Student: The target is the tRNA threonylcarbamoyladenosine biosynthesis protein TsaE from Candidatus Uhrbacteria, or possibly one domain of it: MSTYVTHSVEEMHVLAKAWLPEMIASKSVLLSGDLGSGKTTFVQGVGRALGVKRLIKSPTFALVHEYRVAHADVDVLVHADLYRLRDVDAATLADLGLDEALANPRALVCIEWPERMTFSVSGMTLKFSVDGRNRALIKS

The starting nanobody, numbered sequentially along its chain, is: QVQLVESGGGLVQVGGSLRLSCVVSGSISDILYMGWYRQAPGKRREMVADIIMDTLINYAGSVKGRFTISRDNAKKTSYLQMNNVKPEDTGVYYCRLVSDGGYWGQGTQVTVSS

Here is the predicted structure of the unmutated complex.
Amino acid sequence: MSTYVTHSVEEMHVLAKAWLPEMIASKSVLLSGDLGSGKTTFVQGVGRALGVKRLIKSPTFALVHEYRVAHADVDVLVHADLYRLRDVDAATLADLGLDEALANPRALVCIEWPERMTFSVSGMTLKFSVDGRNRALIKS
Amino acid sequence: QVQLVESGGGLVQVGGSLRLSCVVSGSISDILYMGWYRQAPGKRREMVADIIMDTLINYAGSVKGRFTISRDNAKKTSYLQMNNVKPEDTGVYYCRLVSDGGYWGQGTQVTVSS
């Protein structure tokens, strides 16, 4: 477990780039933390590291966004935000298409608000918090 | 063509010290991240220490207070000073660098003997 305090969007994006091999190996990234704590900013960094050209926007309204990527190990970045849901069980996850995404060996799945699920998904866990004007990340 | 070359590995007695070096060769843009990872036999590669944008330094809990990471930007070199080494520090140590791309070194063996 490692704690990082970032002072800028650029530093957060550097972390995402540096951790990309670990995230790919884990298949999924579970991002917890309050609104405005930097979760979506981090996922934008993941997209940049994978070469996503279009703007990555928060999927809070649409719940799930998919981005095709040209990478040796990853074909698609899947970005989900479960903020608006409660008690997400396996049936709900399937309704969102996330069961297929998690089963796809060439997908990297980033899930914001994973605590809304009633079950555990394996993956790299990141906890975001606000530290004054800065953002703290705990990597487990 | 960018290459990372680790050196300074070898045999060290429990409680001793060792200094690892990672020299970057080739044409490279601004270095955004330099890190040291290690892999023990049968284990996953784990982060030991890193430097982010020359502003953030982080250590794994198991080495905090014993290891020190530093970099020399003029020499394009990263250092890992390993003090008070323990048997669990045995493994292959890899340098990692991130700039416009991500790079790994080939690794250097550190063996801690009693």

Tutor: Every structure and change in binding here is a computational prediction, unconfirmed by measurement.

Student: Would the G101D mutant be a stronger or a weaker candidate for binding the target?

Tutor: Neither; it is predicted to be equivalent. The binder's Gly101, in CDR3, only grazes the target's Lys17. Aspartate could in principle pair with that lysine, but it makes no lasting contact, and the parent sequence stays.

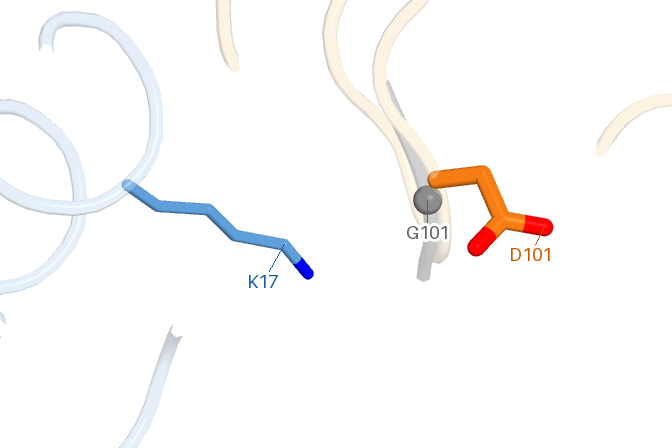
G101D beside the target's Lys17, with the old side chain in gray, the new one in orange and target residues in blue. The close-ups each come from a single predicted structure, whose polar contacts are dashed; the text counts only contacts that most of the models share.

Student: Say what G101E does to the interaction with the target.

Tutor: Nothing notable; the modelled interaction holds. Glutamate reaches further than aspartate, yet it just brushes the target's Lys17, as glycine does, and forms no salt bridge. We keep Gly101.

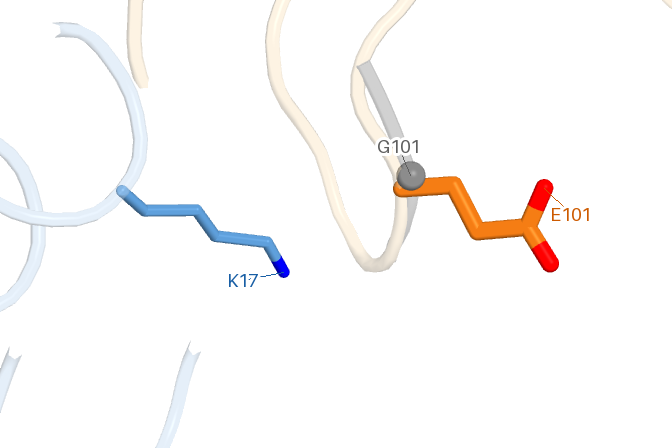
G101E with the target's Lys17.

Student: What does I52V do to binding?

Tutor: It greatly strengthens predicted binding. In CDR2, the binder's Ile52 rests against the target's Tyr4, on a strand, and Val14 and Leu15, on a helix. Valine keeps those helix contacts and trades Tyr4 for Glu11. Being one carbon smaller but still hydrophobic, it may let the loop settle more snugly against the helix. This mutant becomes the parent sequence.

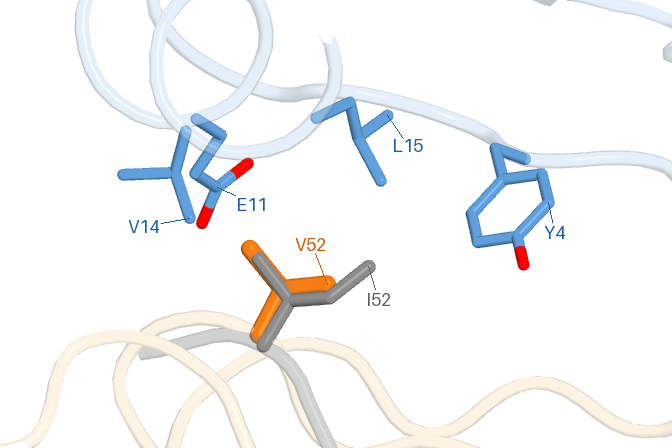
I52V among the target's Tyr4, Glu11, Val14 and Leu15.

Student: Is G101I a stronger or a weaker candidate?

Tutor: Neither, by the prediction. Isoleucine finds no steady partner on the target, and the binder's Arg96 loses its packing against the target's Pro21 at no evident cost. Position 101 seems to lie at the margin of the interface, and it remains glycine.

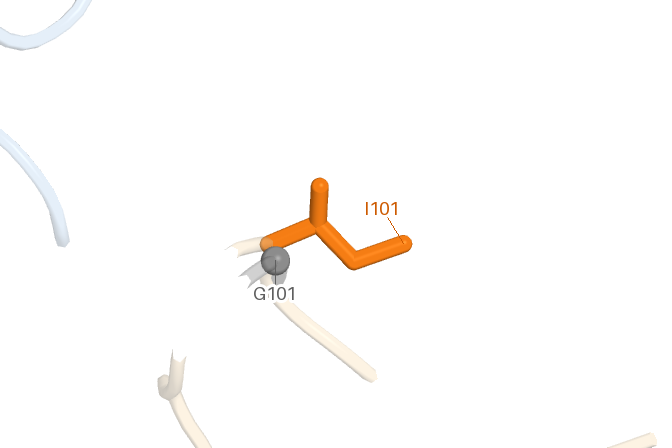
G101I, with no target residue near enough to be drawn.

Student: Say what V52W does to the interaction.

Tutor: It is expected to loosen it severely. The binder's Val52 fits against the target's Glu11, Val14 and Leu15, whereas tryptophan leaves the nanobody without a reliable pose. Both are hydrophobic, so I infer that the large indole ring lacks room. Val52 stays.

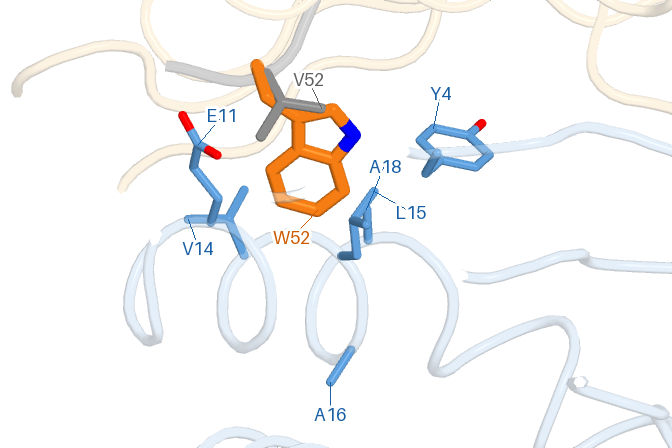
V52W laid onto the parent's pose, with the target's Tyr4, Glu11, Val14, Leu15, Ala16 and Ala18.

Student: What does S99R do to binding?

Tutor: It sharply weakens computed binding. The binder's Ser99, in CDR3, hydrogen-bonds through its backbone to the target's Lys17, and arginine does the same. The contacts therefore don't explain the loss, though the loop may accommodate a long side chain poorly. We keep the serine.

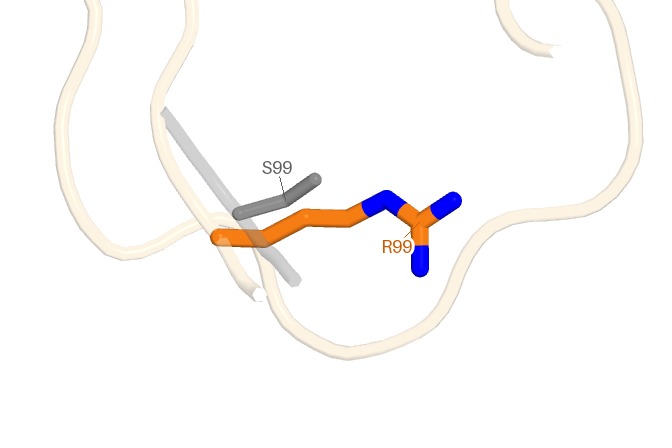
S99R, with no target residue within drawing range.

Student: Would L56Y make a stronger or a weaker candidate?

Tutor: Neither; the prediction is about level. The binder's Leu56, in CDR2, lies against the target's Val5, Thr6 and Glu11. Tyrosine instead packs against Tyr4 and hydrogen-bonds to the backbone of Val5, and the pose shifts.

The binder's Met53 gains the target's Thr6 and Leu15, and its Asn58 gains a hydrogen bond to Ser2. However, the binder's Asp50 loses its hydrogen bond and packing with Tyr4, and its Val52 leaves Val14. Gains and losses seem to cancel, and the parent sequence is unchanged.

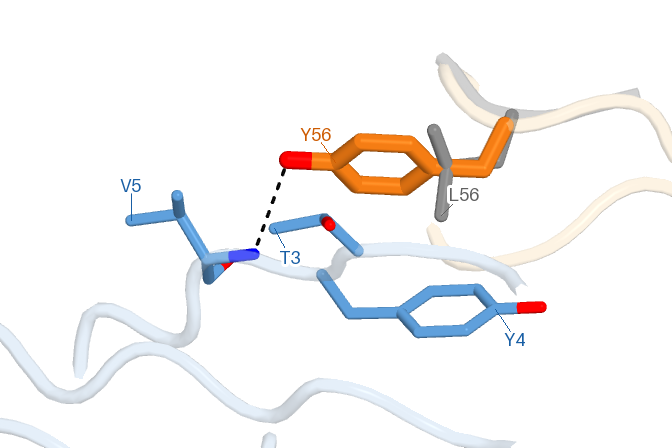
L56Y with the target's Thr3, Tyr4 and Val5, the old binder laid onto the new pose.

Student: Say what S99N does to the interaction.

Tutor: It loosens it in the model. Asparagine preserves the backbone hydrogen bond to the target's Lys17, so again the contacts offer no explanation. Since even a neutral, modestly larger residue does worse, arginine's charge is unlikely to be the whole story here. Ser99 remains.

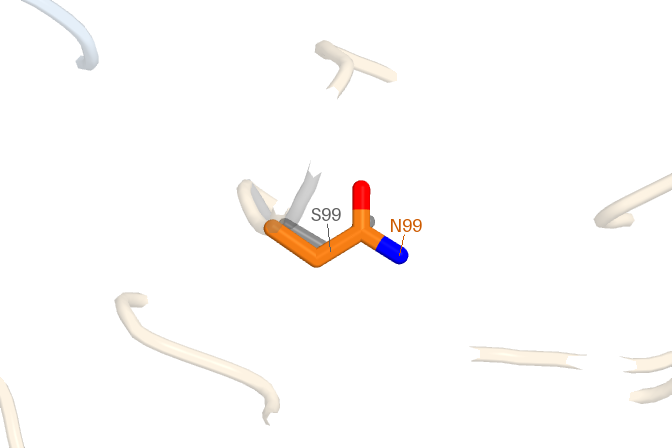
S99N, with no target residue close enough to show.

Student: What does D50E/N58S do to binding?

Tutor: It weakens predicted binding. The binder's Asp50 and Asn58, both in CDR2, press against the target's Tyr4, and Asp50 also hydrogen-bonds to it. The new residues keep all of this, and Glu50 adds a hydrogen bond to the target's Trp19. Meanwhile the binder's Leu56 moves from Val5 and Thr6 to Tyr4. That rearrangement may outweigh the added bond, but neither edit can be blamed individually, and neither is kept.

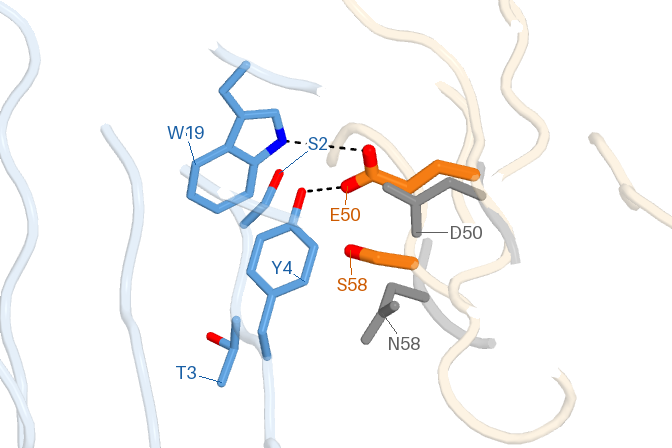
D50E/N58S with the target's Ser2, Thr3, Tyr4 and Trp19.

Student: Is V52R a stronger or a weaker candidate?

Tutor: Far weaker, the prediction says. Valine's packing against the target's Glu11, Val14 and Leu15 gives way to a complex with no dependable arrangement. Arginine might seem a partner for Glu11, but it brings bulk and charge to a largely hydrophobic spot. Alongside isoleucine and tryptophan, it suggests that space is tight, and valine stays.

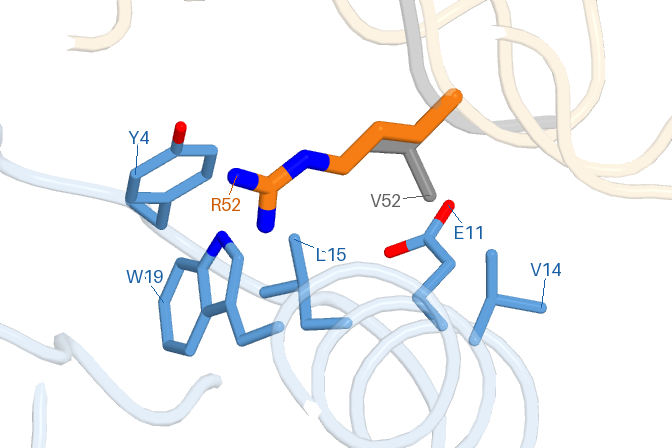
V52R laid onto the parent's pose, with the target's Tyr4, Glu11, Val14, Leu15 and Trp19.

Student: Say what D50A/M53Q does to the interaction.

Tutor: It loosens the modelled interaction drastically, and no convincing pose emerges. Alanine cannot make the hydrogen bond from the binder's Asp50 to the target's Tyr4. Glutamine puts a polar amide where the binder's Met53 lies along the helix at Glu10, Glu11 and Val14. Either could be responsible, and both edits are dropped.

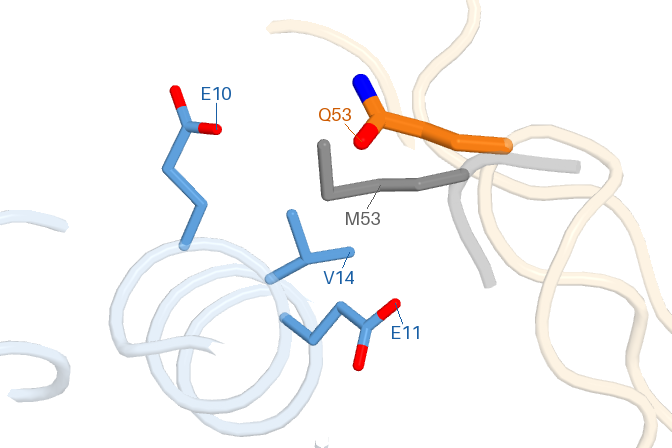
M53Q from this mutant laid onto the parent's pose, with the target's Glu10, Glu11 and Val14.

Student: What does D100E do to binding?

Tutor: Nothing notable; predicted binding holds steady. The binder's Asp100, in CDR3, hydrogen-bonds to the target's Lys17 through its backbone, and so does glutamate. That bond doesn't use the side chain, which probably explains why extra length matters little. Asp100 stays.

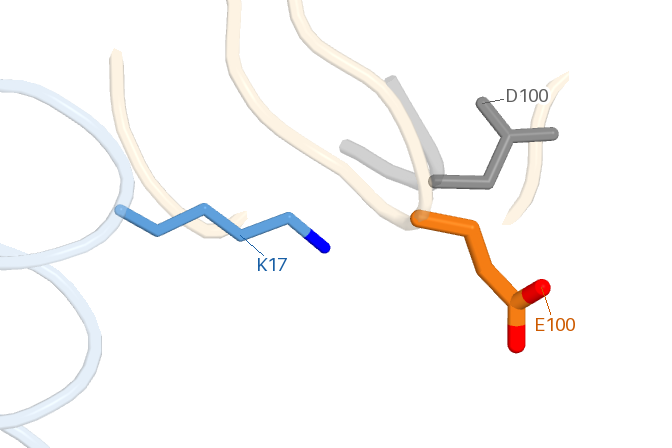
D100E with the target's Lys17.

Student: Would D50F be a stronger or a weaker candidate?

Tutor: Much weaker, going by the model, which cannot place the nanobody with confidence. The binder's Asp50 both touches and hydrogen-bonds to the target's Tyr4. Phenylalanine is bulkier and has no polar group to make that bond. This single edit shows that position 50 is sensitive, plausibly to both size and polarity, and we keep aspartate.

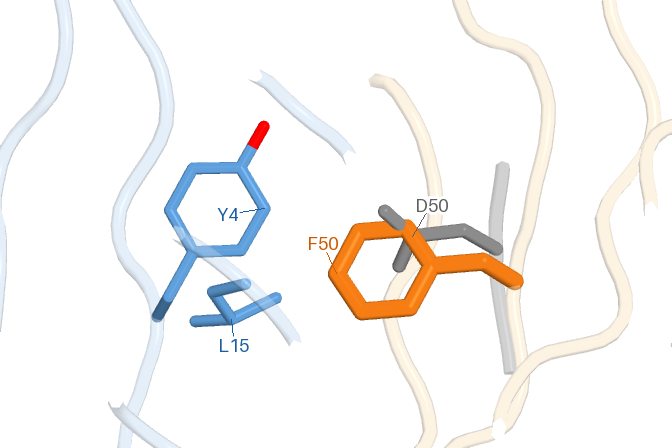
D50F with the target's Tyr4 and Leu15.

Student: Say what L32I/R96P does to the interaction.

Tutor: It is predicted to loosen it greatly. The binder's Leu32, in CDR1, touches the target's Val14. Its Arg96, in CDR3, hydrogen-bonds to the backbone of Ala18 and leans on Pro21. The mutant has no trustworthy pose. Proline lacks arginine's hydrogen-bond donors and could distort the base of CDR3, but isoleucine's branching may matter too. Neither edit is carried forward.

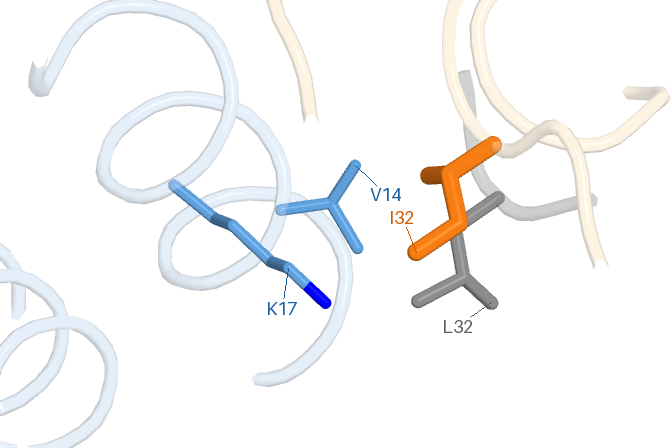
L32I from this mutant, with the target's Val14 and Lys17.

Student: What does T55A/D100Q do to binding?

Tutor: It weakens computed binding by a wide margin. The binder's Thr55, in CDR2, hydrogen-bonds to the target's Glu11, while alanine has no hydroxyl and makes no stable contact. The neighboring Leu56 also swaps the target's Thr6 for Tyr4. Gln100 retains the backbone bond to Lys17 but gives up a negative charge. The lost Glu11 bond is a plausible cause, though the edits are not tested separately. The parent sequence stands.

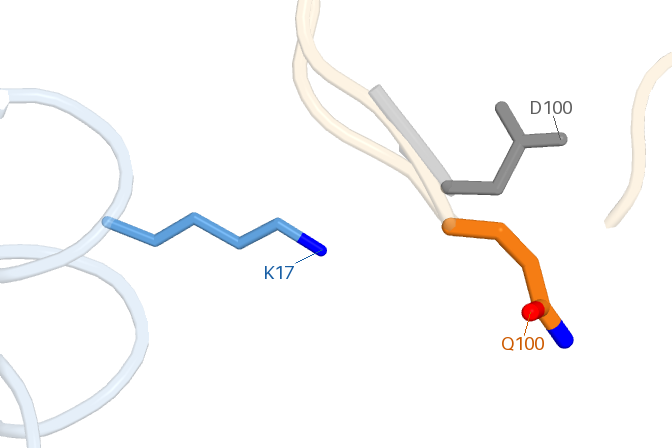
D100Q from this mutant, with the target's Lys17.

Student: Is L32D a stronger or a weaker candidate?

Tutor: Stronger, according to the prediction. Like leucine, the binder's Asp32 packs against the target's Val14, and it adds a salt bridge to Lys17. That pairing may more than repay two losses in CDR3: Arg96's contact with the target's Pro21, and Asp100's backbone bond to Lys17. This becomes the parent sequence, carrying I52V and L32D.

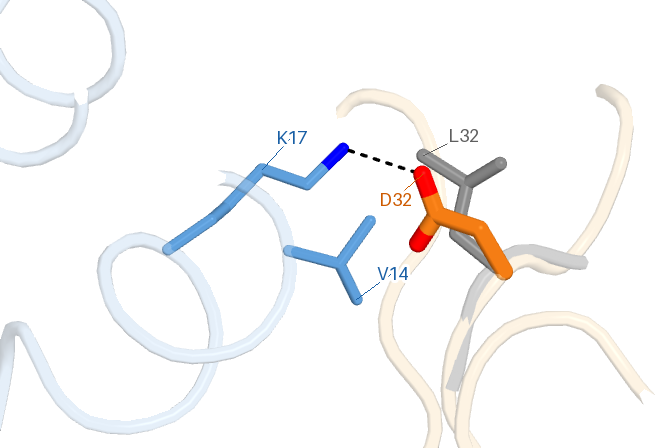
L32D with the target's Val14 and Lys17.

Student: Say what S99E does to the interaction.

Tutor: It loosens the predicted interaction. Glutamate keeps serine's backbone hydrogen bond to the target's Lys17 without adding a salt bridge, and the binder's Val52 loses touch with Leu15. Positive, neutral and negative replacements all do worse at position 99, which hints that serine's small size suits the loop. It stays.

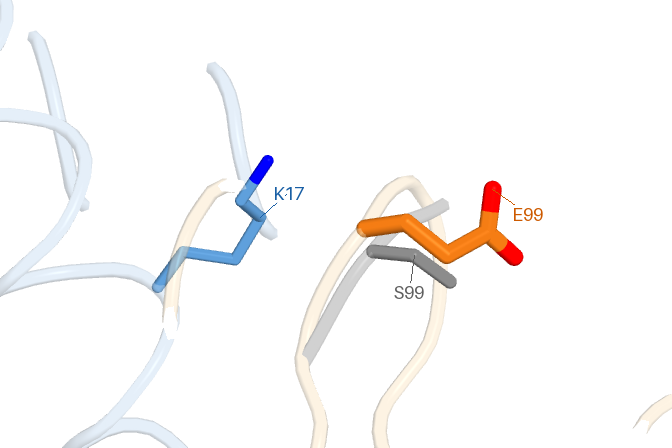
S99E with the target's Lys17.

Student: What does L56I/N58A do to binding?

Tutor: It strengthens predicted binding. In the current parent sequence, Leu56 contacts only the target's strand, at Tyr4, Val5 and Thr6. Isoleucine spans strand and helix, touching Tyr4, Thr6, Glu11 and Leu15. The binder's Ala58 still meets Tyr4, as asparagine does.

Elsewhere, the binder's Tyr33 gains packing with the target's Leu15 and a hydrogen bond to Trp19, and its framework Met47 reaches Ser2. Its Asp32 loses both Val14 and the Lys17 salt bridge, and its Val52 leaves Glu11. Closer packing around Leu15 may explain the gain, though neither edit can take sole credit. Both are kept.

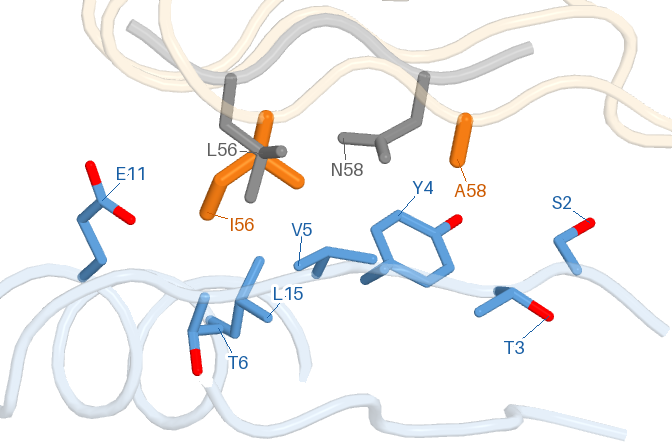
L56I/N58A with the target's Ser2, Thr3, Tyr4, Val5, Thr6, Glu11 and Leu15.

Student: Which design is best overall?

Tutor: The one carrying L32D/I52V/L56I/N58A. It is predicted to bind far better than the starting nanobody, with a confidently modelled interface: QVQLVESGGGLVQVGGSLRLSCVVSGSISDIDYMGWYRQAPGKRREMVADIVMDTIIAYAGSVKGRFTISRDNAKKTSYLQMNNVKPEDTGVYYCRLVSDGGYWGQGTQVTVSS

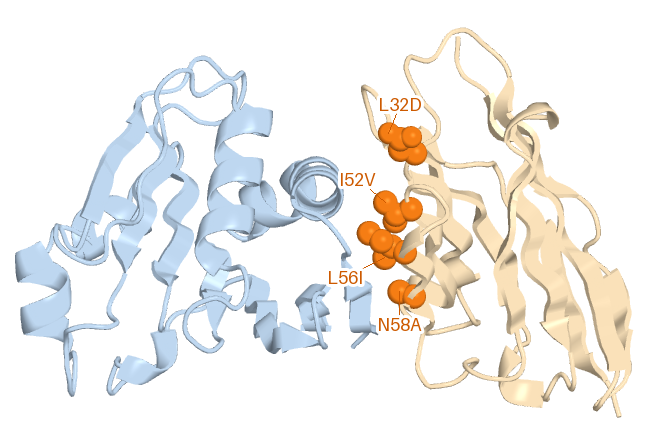
The whole final complex, with the target in pale blue, the binder in pale orange and side chains that differ from the start as orange spheres.

Student: So what does this target want from a binder?

Tutor: The predictions favor a close fit, mostly through CDR2, across the target's strand around Tyr4 and its helix from Glu10 to Trp19. On the binder, they favor a small hydrophobic valine at 52 against Leu15, and Ile56 bridging strand and helix, paired with a small Ala58 beside Tyr4.

Around that core, the best design keeps hydrogen bonds from its Asp50 to the target's Tyr4, Thr55 to Glu11, and Tyr33 to Trp19. Its Met53 lies along the helix, and its Val98 rests on Ala18. Aspartate is favored over leucine at 32, although its salt bridge does not persist in the final model.

The predictions argue against bulky residues at 52, phenylalanine at 50, and larger replacements for Ser99. Removing the hydroxyl at 55, making 53 more polar and putting proline at 96 are suspect, but appear only in paired edits. The tested changes at 101, like glutamate at 100, offer no predicted gain.